Designing a nanobody against an archaeal TrmB domain protein

The surface this nanobody covers spans helices, strands and loops, mixing hydrophobic side chains with many acidic ones. It belongs to an archaeal protein containing the N-terminal domain of the transcription regulator TrmB.

Target sequence: MDFLDLEDKEDLEIIFEVFDLNSLQREIFRELEENKLTVQEIADRVDRNRSTAQRALQEMIDKDILMREGKTDKTVYYIYTTLPVSELKEVTLEAIDSWHREVKNKLD

Starting nanobody: QLQLVESGGGLVQAGGSLRLSCTASGSTYRMGWFRQGPGKEREFVAVIWVTSGVTYYVDSVKGRFTISRDNAKNTLYLQMNSLKSEDTAVYYCAANEELLKKYEYWGKGTRVTVSS

Predicted complex (target, then binder):
């Protein structure tokens, strides 16, 4: 079972597995590592239509791996950002501990 | 069912401070503050992951607001300093019992009005 073999995995790959991100969402995360972007900017960078990008972003926000802030400049729009990777490592470890407790409760 | 009860809202002059509280009736993994200003959608303000203590804030409140938690009392706080008129909103406490899931539980909100 390759998912238990961590020797060759980078830190970010582990985080993506724990947060259950699909390939589009992993690409979105990489674009946001160094940028704060609107949904249209994200859609353009990942070569998807706006609605597909928006749906992927909402799932990532629900998991708290992304945040958004509303801005008002003529119209209302949102800027998307990620947590720094160093903090995501702490959140990832917390998620693993929570999953372990849940599995333990179910197997008892 | 998890229940969230906010308190601490009120009227304050610009430049002033308020401290909001939210008491949870049970265990939580993640707690956050959201707000809804007049004629606006509810928006994210700040979050804390309960076990790790990691926090995150929207840019507009960073440096002015501090989220914290008293784990023994299951109570979430939002210390709001240097308040501005654009901070006027109903502030909502939100939580979930499972990480990596959307916020399922919401308080009824506490009103903050910042006057000039």
């Amino acid at each position: 079972m390759d998912f238990l073999d961590l020797e060759d995995k980078e830190d970010l790959e582990i985080i993506f597995e724990v947060f259950d991100l699909n390939s589009l969402q992993r690409e979105i995360f990489r674009e946001l590592e160094e940028n704060k972007l609107t949904v249209q900017e994200i859609a353009d960078r990942v070569d998807r239509n706006r609605s597909t990008a928006q749906r992927a972003l909402q799932e990532m926000i629900d998991k708290d791996i992304l945040m958004r802030e509303g801005k008002t400049d003529k119209t209302v729009y949102y800027i998307y950002t990620t947590l720094p990777v160093s903090e995501l490592k702490e959140v990832t470890l917390e998620a693993i501990d929570s999953w372990h407790r849940e599995v333990k409760n179910k197997l008892d | 069912q998890l229940q969230l009860v906010e308190s601490g809202g009120g009227l304050v002059q610009a430049g002033g401070s308020l401290r909001l509280s939210c008491t949870a009736s049970g265990s939580t993994y993640r707690m956050g503050w959201f707000r809804q200003g007049p004629g606006k959608e509810r928006e994210f303000v700040a979050v804390i992951w309960v076990t790790s203590g990691v926090t995150y804030y929207v840019d507009s409140v960073k440096g002015r607001f501090t989220i914290s938690r008293d784990n023994a009392k299951n109570t979430l706080y939002l210390q709001m300093n240097s308040l501005k008129s654009e901070d006027t909103a109903v502030y909502y406490c939100a939580a979930n019992e499972e990480l990596l899931k959307k916020y399922e539980y919401w308080g009824k909100g506490t009103r903050v009005t910042v006057s000039s």

All structures and binding effects described here are computed rather than measured. Numbering runs sequentially along each chain, not by an antibody scheme. Substitutions are always in the binder, and target residues are identified as such.

1. Binder Y56 rests against target M67 and L83 and hydrogen-bonds to target T81, while L100 touches target F19 and K63. Is Y56F with L100M harmful or helpful? Helpful, the prediction says, and this becomes the best design so far. F56 loses the hydrogen bond but keeps the same neighbours, and M100 lies against target V18 and F19. Flexible methionine may fit that hydrophobic patch better, though neither substitution can be credited alone.

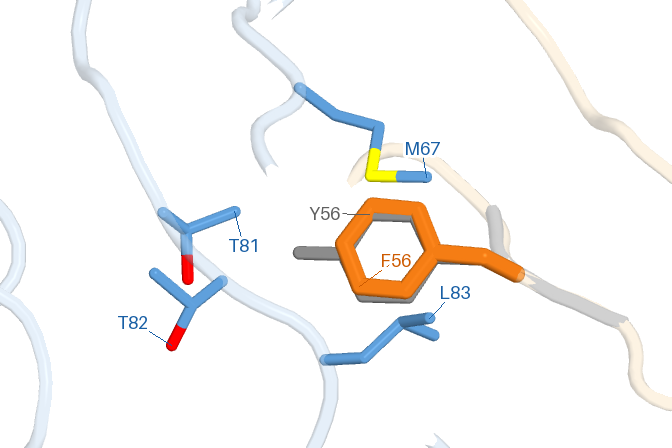
Y56F beside target M67, T81 and L83, with the old side chain gray, the new one orange and target residues blue. Dashes in these pictures mark polar contacts in a single prediction; the text follows the consensus of the predictions, so the two can differ.

2. Binder T51 touches target E94 and hydrogen-bonds to it through both backbone and side chain, while F56 contacts target M67, T81 and L83. Does T51G with F56Y outperform the best design so far? It is predicted to, and both substitutions are carried forward. G51 keeps the backbone bond, Y56 keeps the ring's contacts, and binder V54 now reaches target L83. Glycine may let the loop settle more comfortably, but its effect cannot be separated from the tyrosine's.

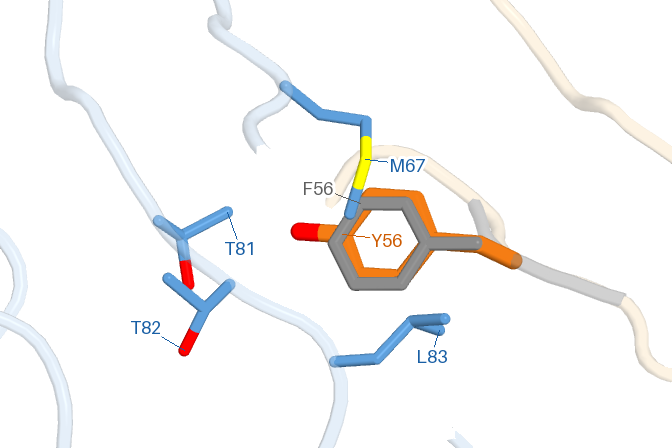
F56Y beside target M67, T81 and L83.

3. Binder W49 hydrogen-bonds to target D64 and lies against target D64, L83 and V91. S52 touches target E90 and hydrogen-bonds to target E94. Is W49M with S52N worth pursuing? No, predicted binding is far worse. The variant cannot be placed reliably on the target, so no new contacts explain the result. Losing the broad indole ring or the compact serine could each contribute.

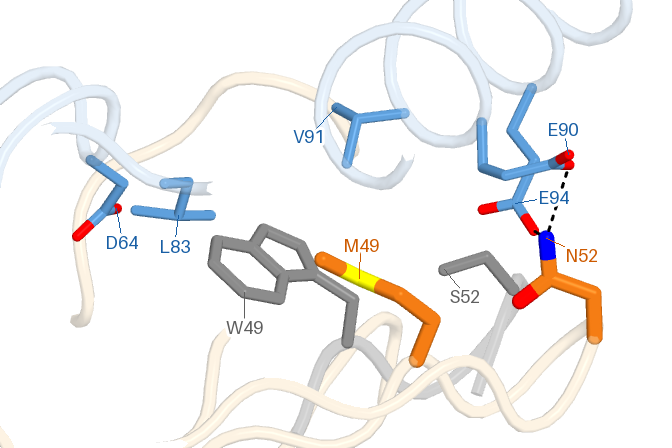
W49M and S52N with target D64, L83, E90, V91 and E94.

4. The backbone of binder G51 bonds to target E94, and Y56 contacts target M67, T81 and L83. Does G51A with Y56F improve affinity? No, predicted affinity drops. A51 keeps the bond and adds contact with target E94, while binder S52 loses its close fit against that glutamate. F56 has unchanged neighbours. The added methyl may disturb the loop, although the missing hydroxyl could also matter.

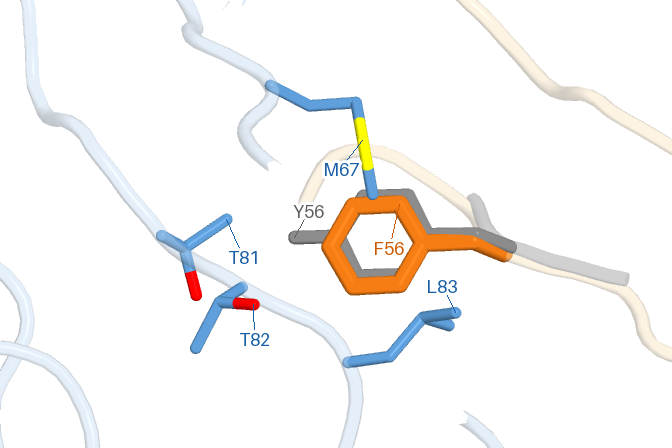
Y56F near target M67, T81 and L83.

5. Binder R30 forms a salt bridge with target D64, and T55 only grazes target L83 and E87. Does R30Y with T55K make a weaker or stronger partner? Weaker, as modelled. Y30 replaces the salt bridge with a hydrogen bond, K55 stays peripheral, and binder Y29, W49 and S52 lose some packing. Giving up the charge pairing is a plausible cause, though it is not isolated here.

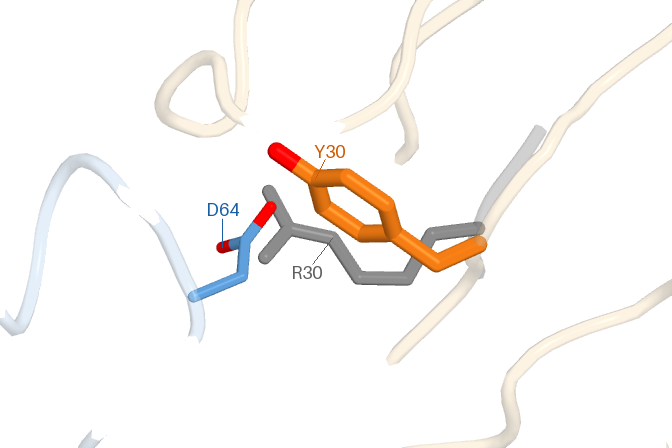
R30Y beside target D64.

6. Binder Y29 lies along target E94 and S98, and M100 against target V18 and F19. Would Y29L with M100H outcompete the best design so far? No, it is expected to lose by a wide margin. L29 retains only target E94, while H100 touches target F19 and bonds to the backbone of target V18. The binder shifts, gaining hydrogen bonds elsewhere but losing the packing of W49 against target D64 and L83. The new polar contacts apparently cannot make up for the poorer fit.

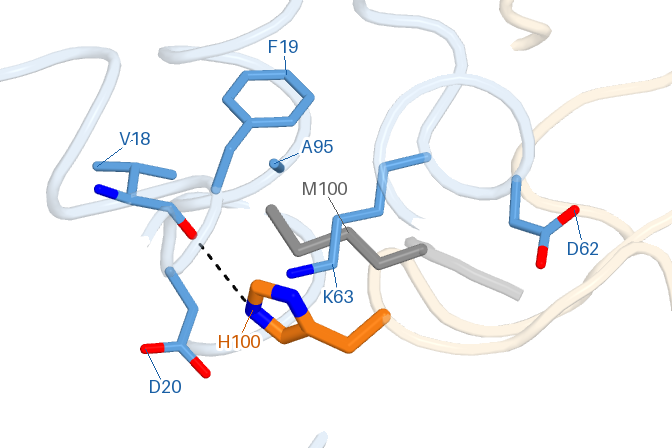
M100H among target V18, F19, K63 and A95.

7. Binder T55 sits at the fringe, scarcely meeting target L83 and E87. Is T55I harmful or helpful? Neither, according to the prediction, so threonine stays. I55 merely brushes target E87, and binder K102 gains a backbone bond to target D62. Position 55 probably lies too far out for added hydrophobicity to count.

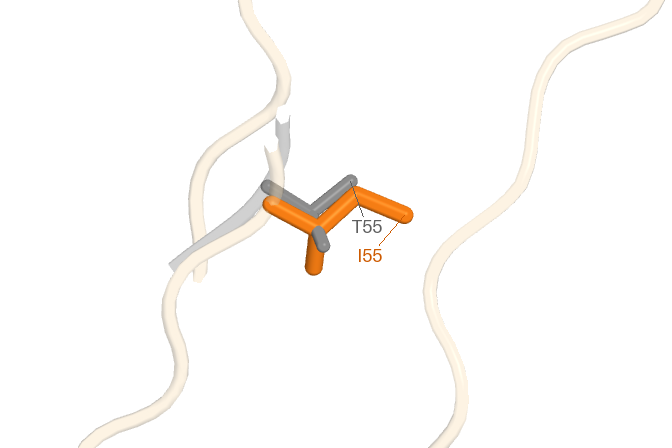
T55I, with no target residue near enough to draw.

8. Binder L99 contacts target S98 and W99. Is it fair to say that L99P outperforms the best design so far? It is: predicted binding improves, and proline is carried forward. P99 sits against target A95 and S98, although binder S52 loses some contact with target E94. A more compact residue may suit this face of the target helix.

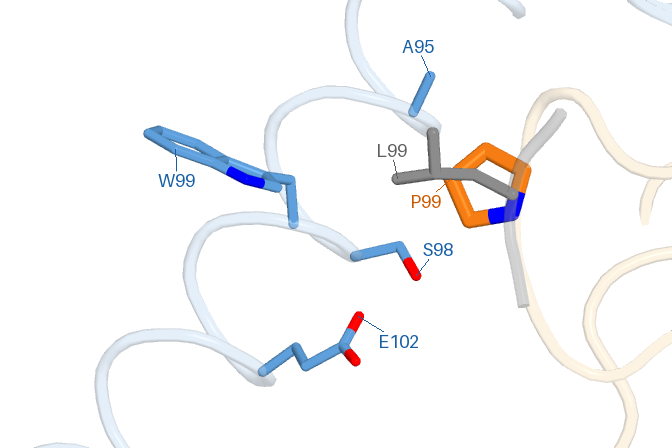
L99P beside target A95, S98, W99 and E102.

9. With binder P99 resting against target A95 and S98, is P99A worth pursuing? Not for binding, which is computed to be about the same, so proline remains. A99 touches target A95 and bonds through its backbone to target S98. This suggests that small size matters more here than proline's rigidity, though the new bond might compensate for the lost ring.

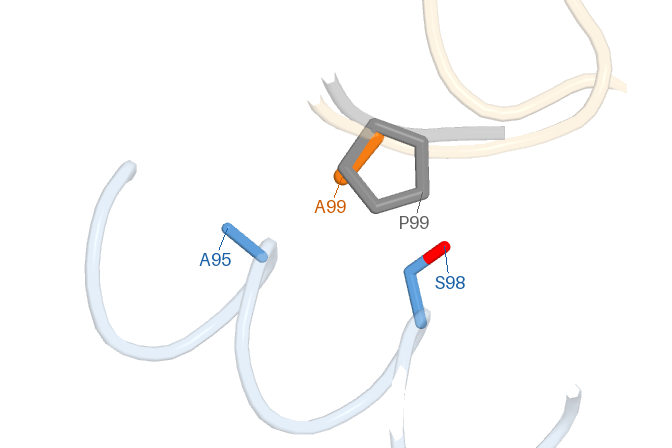
P99A beside target A95 and S98.

10. Binder G51 bonds through its backbone to target E94, and M100 nestles among target V18, F19 and K63. Does G51K with M100K improve affinity? No, predicted affinity falls steeply. K51 loses the bond and hardly reaches target E94, while K100 trades methionine's packing for a hydrogen bond to the backbone of target V18. Either loss could be responsible, and an acidic target does not seem to reward positive charge just anywhere.

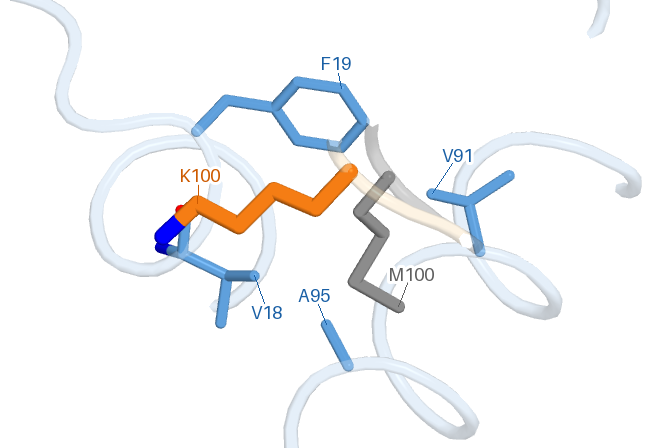
M100K near target V18, F19, V91 and A95, with the old binder laid onto the new pose.

11. Binder R30 touches target D64 and pairs with its charge. Does R30K make a weaker or stronger partner? Neither, as modelled, and arginine is retained. K30 preserves the salt bridge, while binder W49 exchanges its contacts with target D64 for contact with target E94. Either positive side chain appears able to serve here.

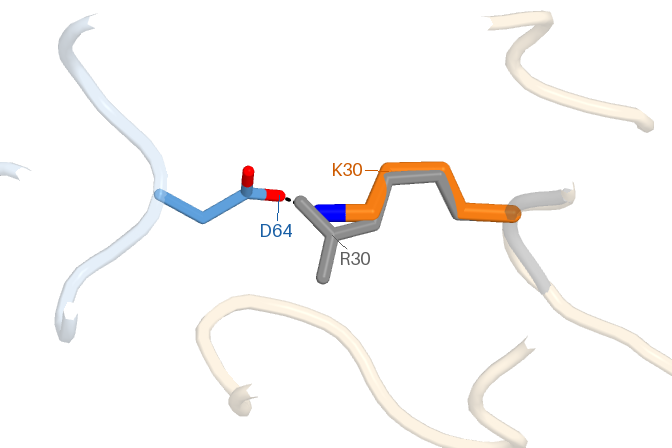
R30K beside target D64.

12. Binder Y29 covers target E94, A95 and S98, and V54 fits among target L83, E87, E90 and V91. Would Y29N with V54M outcompete the best design so far? No, it is predicted to lose heavily. No dependable bound arrangement emerges, leaving the cause uncertain. Asparagine may cover too little of the helix, or methionine may be too long for valine's niche.

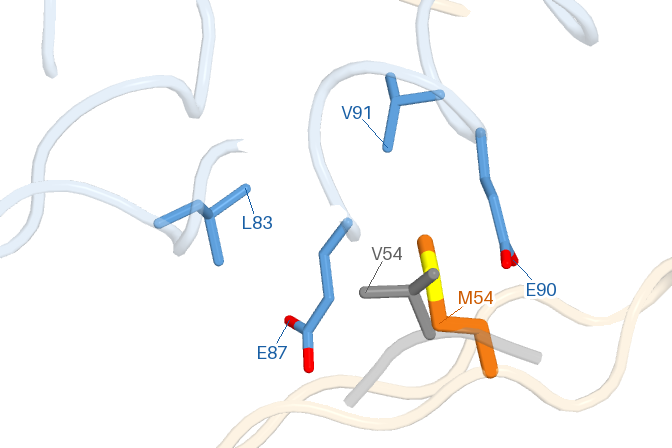
V54M among target L83, E87, E90 and V91.

13. Binder W49 spans target D64, L83 and V91, and Y56 leans on target M67 and L83. Is W49R with Y56L harmful or helpful? Very harmful, by prediction. The binder shifts, with R49 forming salt bridges to target E87 and E94 and L56 meeting target L83 and P84. Binder G51 loses its backbone bond, and Y29 leaves target A95 and S98. One or both aromatic rings probably help to hold the binder in position.

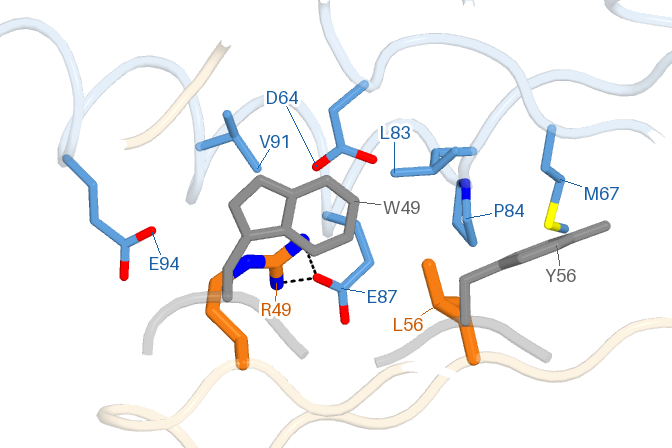
W49R and Y56L with target D64, M67, L83, P84, E87, V91 and E94.

14. Binder W49 combines a hydrogen bond to target D64 with packing against target D64, L83 and V91. Does W49F outperform the best design so far? No, it is predicted to underperform. F49 still touches target D64 and V91 but loses the bond and the contact with target L83. This lone substitution suggests that tryptophan's reach, its ring NH or both matter beyond simple aromaticity.

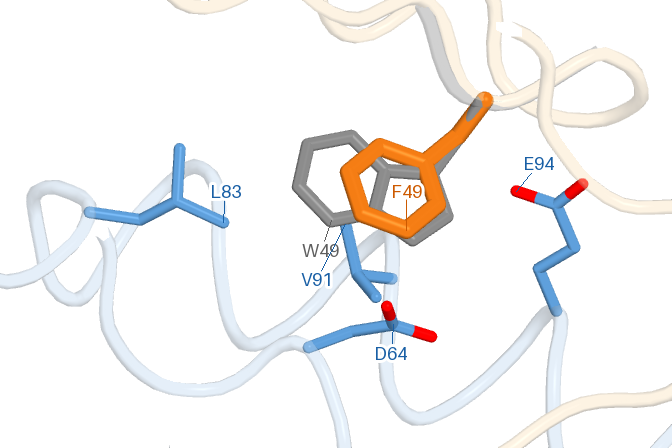
W49F among target D64, L83, V91 and E94.

15. Binder S52 hydrogen-bonds to target E94 through both backbone and hydroxyl. Is S52F worth pursuing? No, modelled binding is far worse. F52 keeps the backbone bond and touches target E90 and L93, but the side-chain bond is gone. A bulky nonpolar ring is probably a poor replacement for a hydroxyl beside this carboxylate.

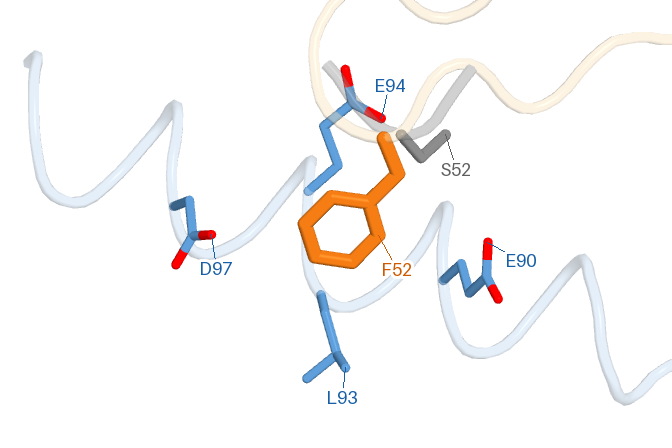
S52F beside target E90, L93, E94 and D97.

16. Binder W49 contacts target D64, L83 and V91, and K102 rests against target D62. Does W49R with K102R improve affinity? No, computed affinity drops sharply. R49 forms salt bridges with target E87, E90 and E94, and R102 makes a backbone bond with target D62. As in variant 13, the binder shifts and loses contacts at Y29 and G51. The recurrence suggests that R49 draws it toward the glutamates, although W49R is never tested alone.

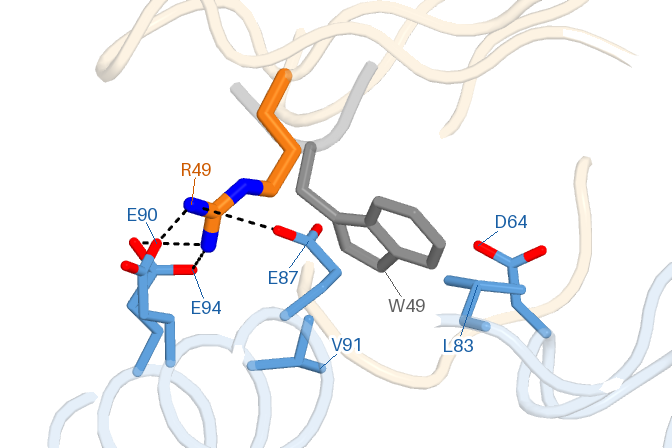
W49R among target D64, L83, E87, E90, V91 and E94.

The best design overall is variant 8, carrying T51G, L99P and L100M, with tyrosine restored at 56. It is predicted to bind far better than the starting nanobody, and its interface is modelled with confidence.

Final sequence: QLQLVESGGGLVQAGGSLRLSCTASGSTYRMGWFRQGPGKEREFVAVIWVGSGVTYYVDSVKGRFTISRDNAKNTLYLQMNSLKSEDTAVYYCAANEEPMKKYEYWGKGTRVTVSS

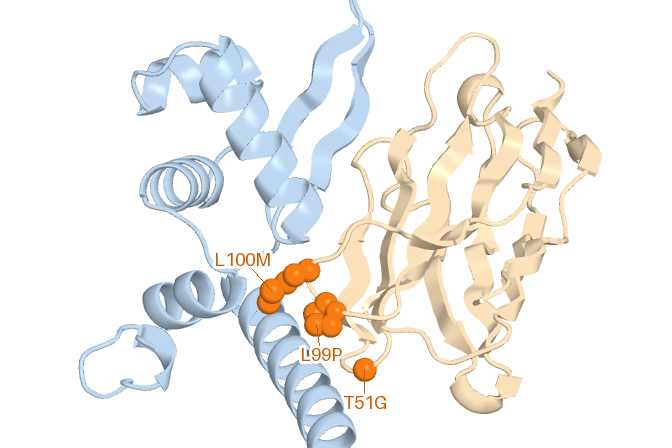
The final complex, with the target pale blue, the binder pale orange and side chains that differ from the start as orange spheres.

The predictions favor a binder with tryptophan at 49, spanning target D64, L83 and V91, and arginine or lysine at 30 to pair with target D64. Around target E94 they favor glycine at 51 and serine at 52, small residues that supply hydrogen bonds. Proline or alanine at 99 suits target A95 and S98, and methionine at 100 suits target V18 and F19. Binder Y29, V54 and Y56 extend the packing, although the evidence for these, as for positions 51 and 100, comes only from paired substitutions. Position 55 appears to offer little. The predictions discourage bulk at 51 or 52, polar residues at 100, and trading well-fitted hydrophobic contacts for new salt bridges.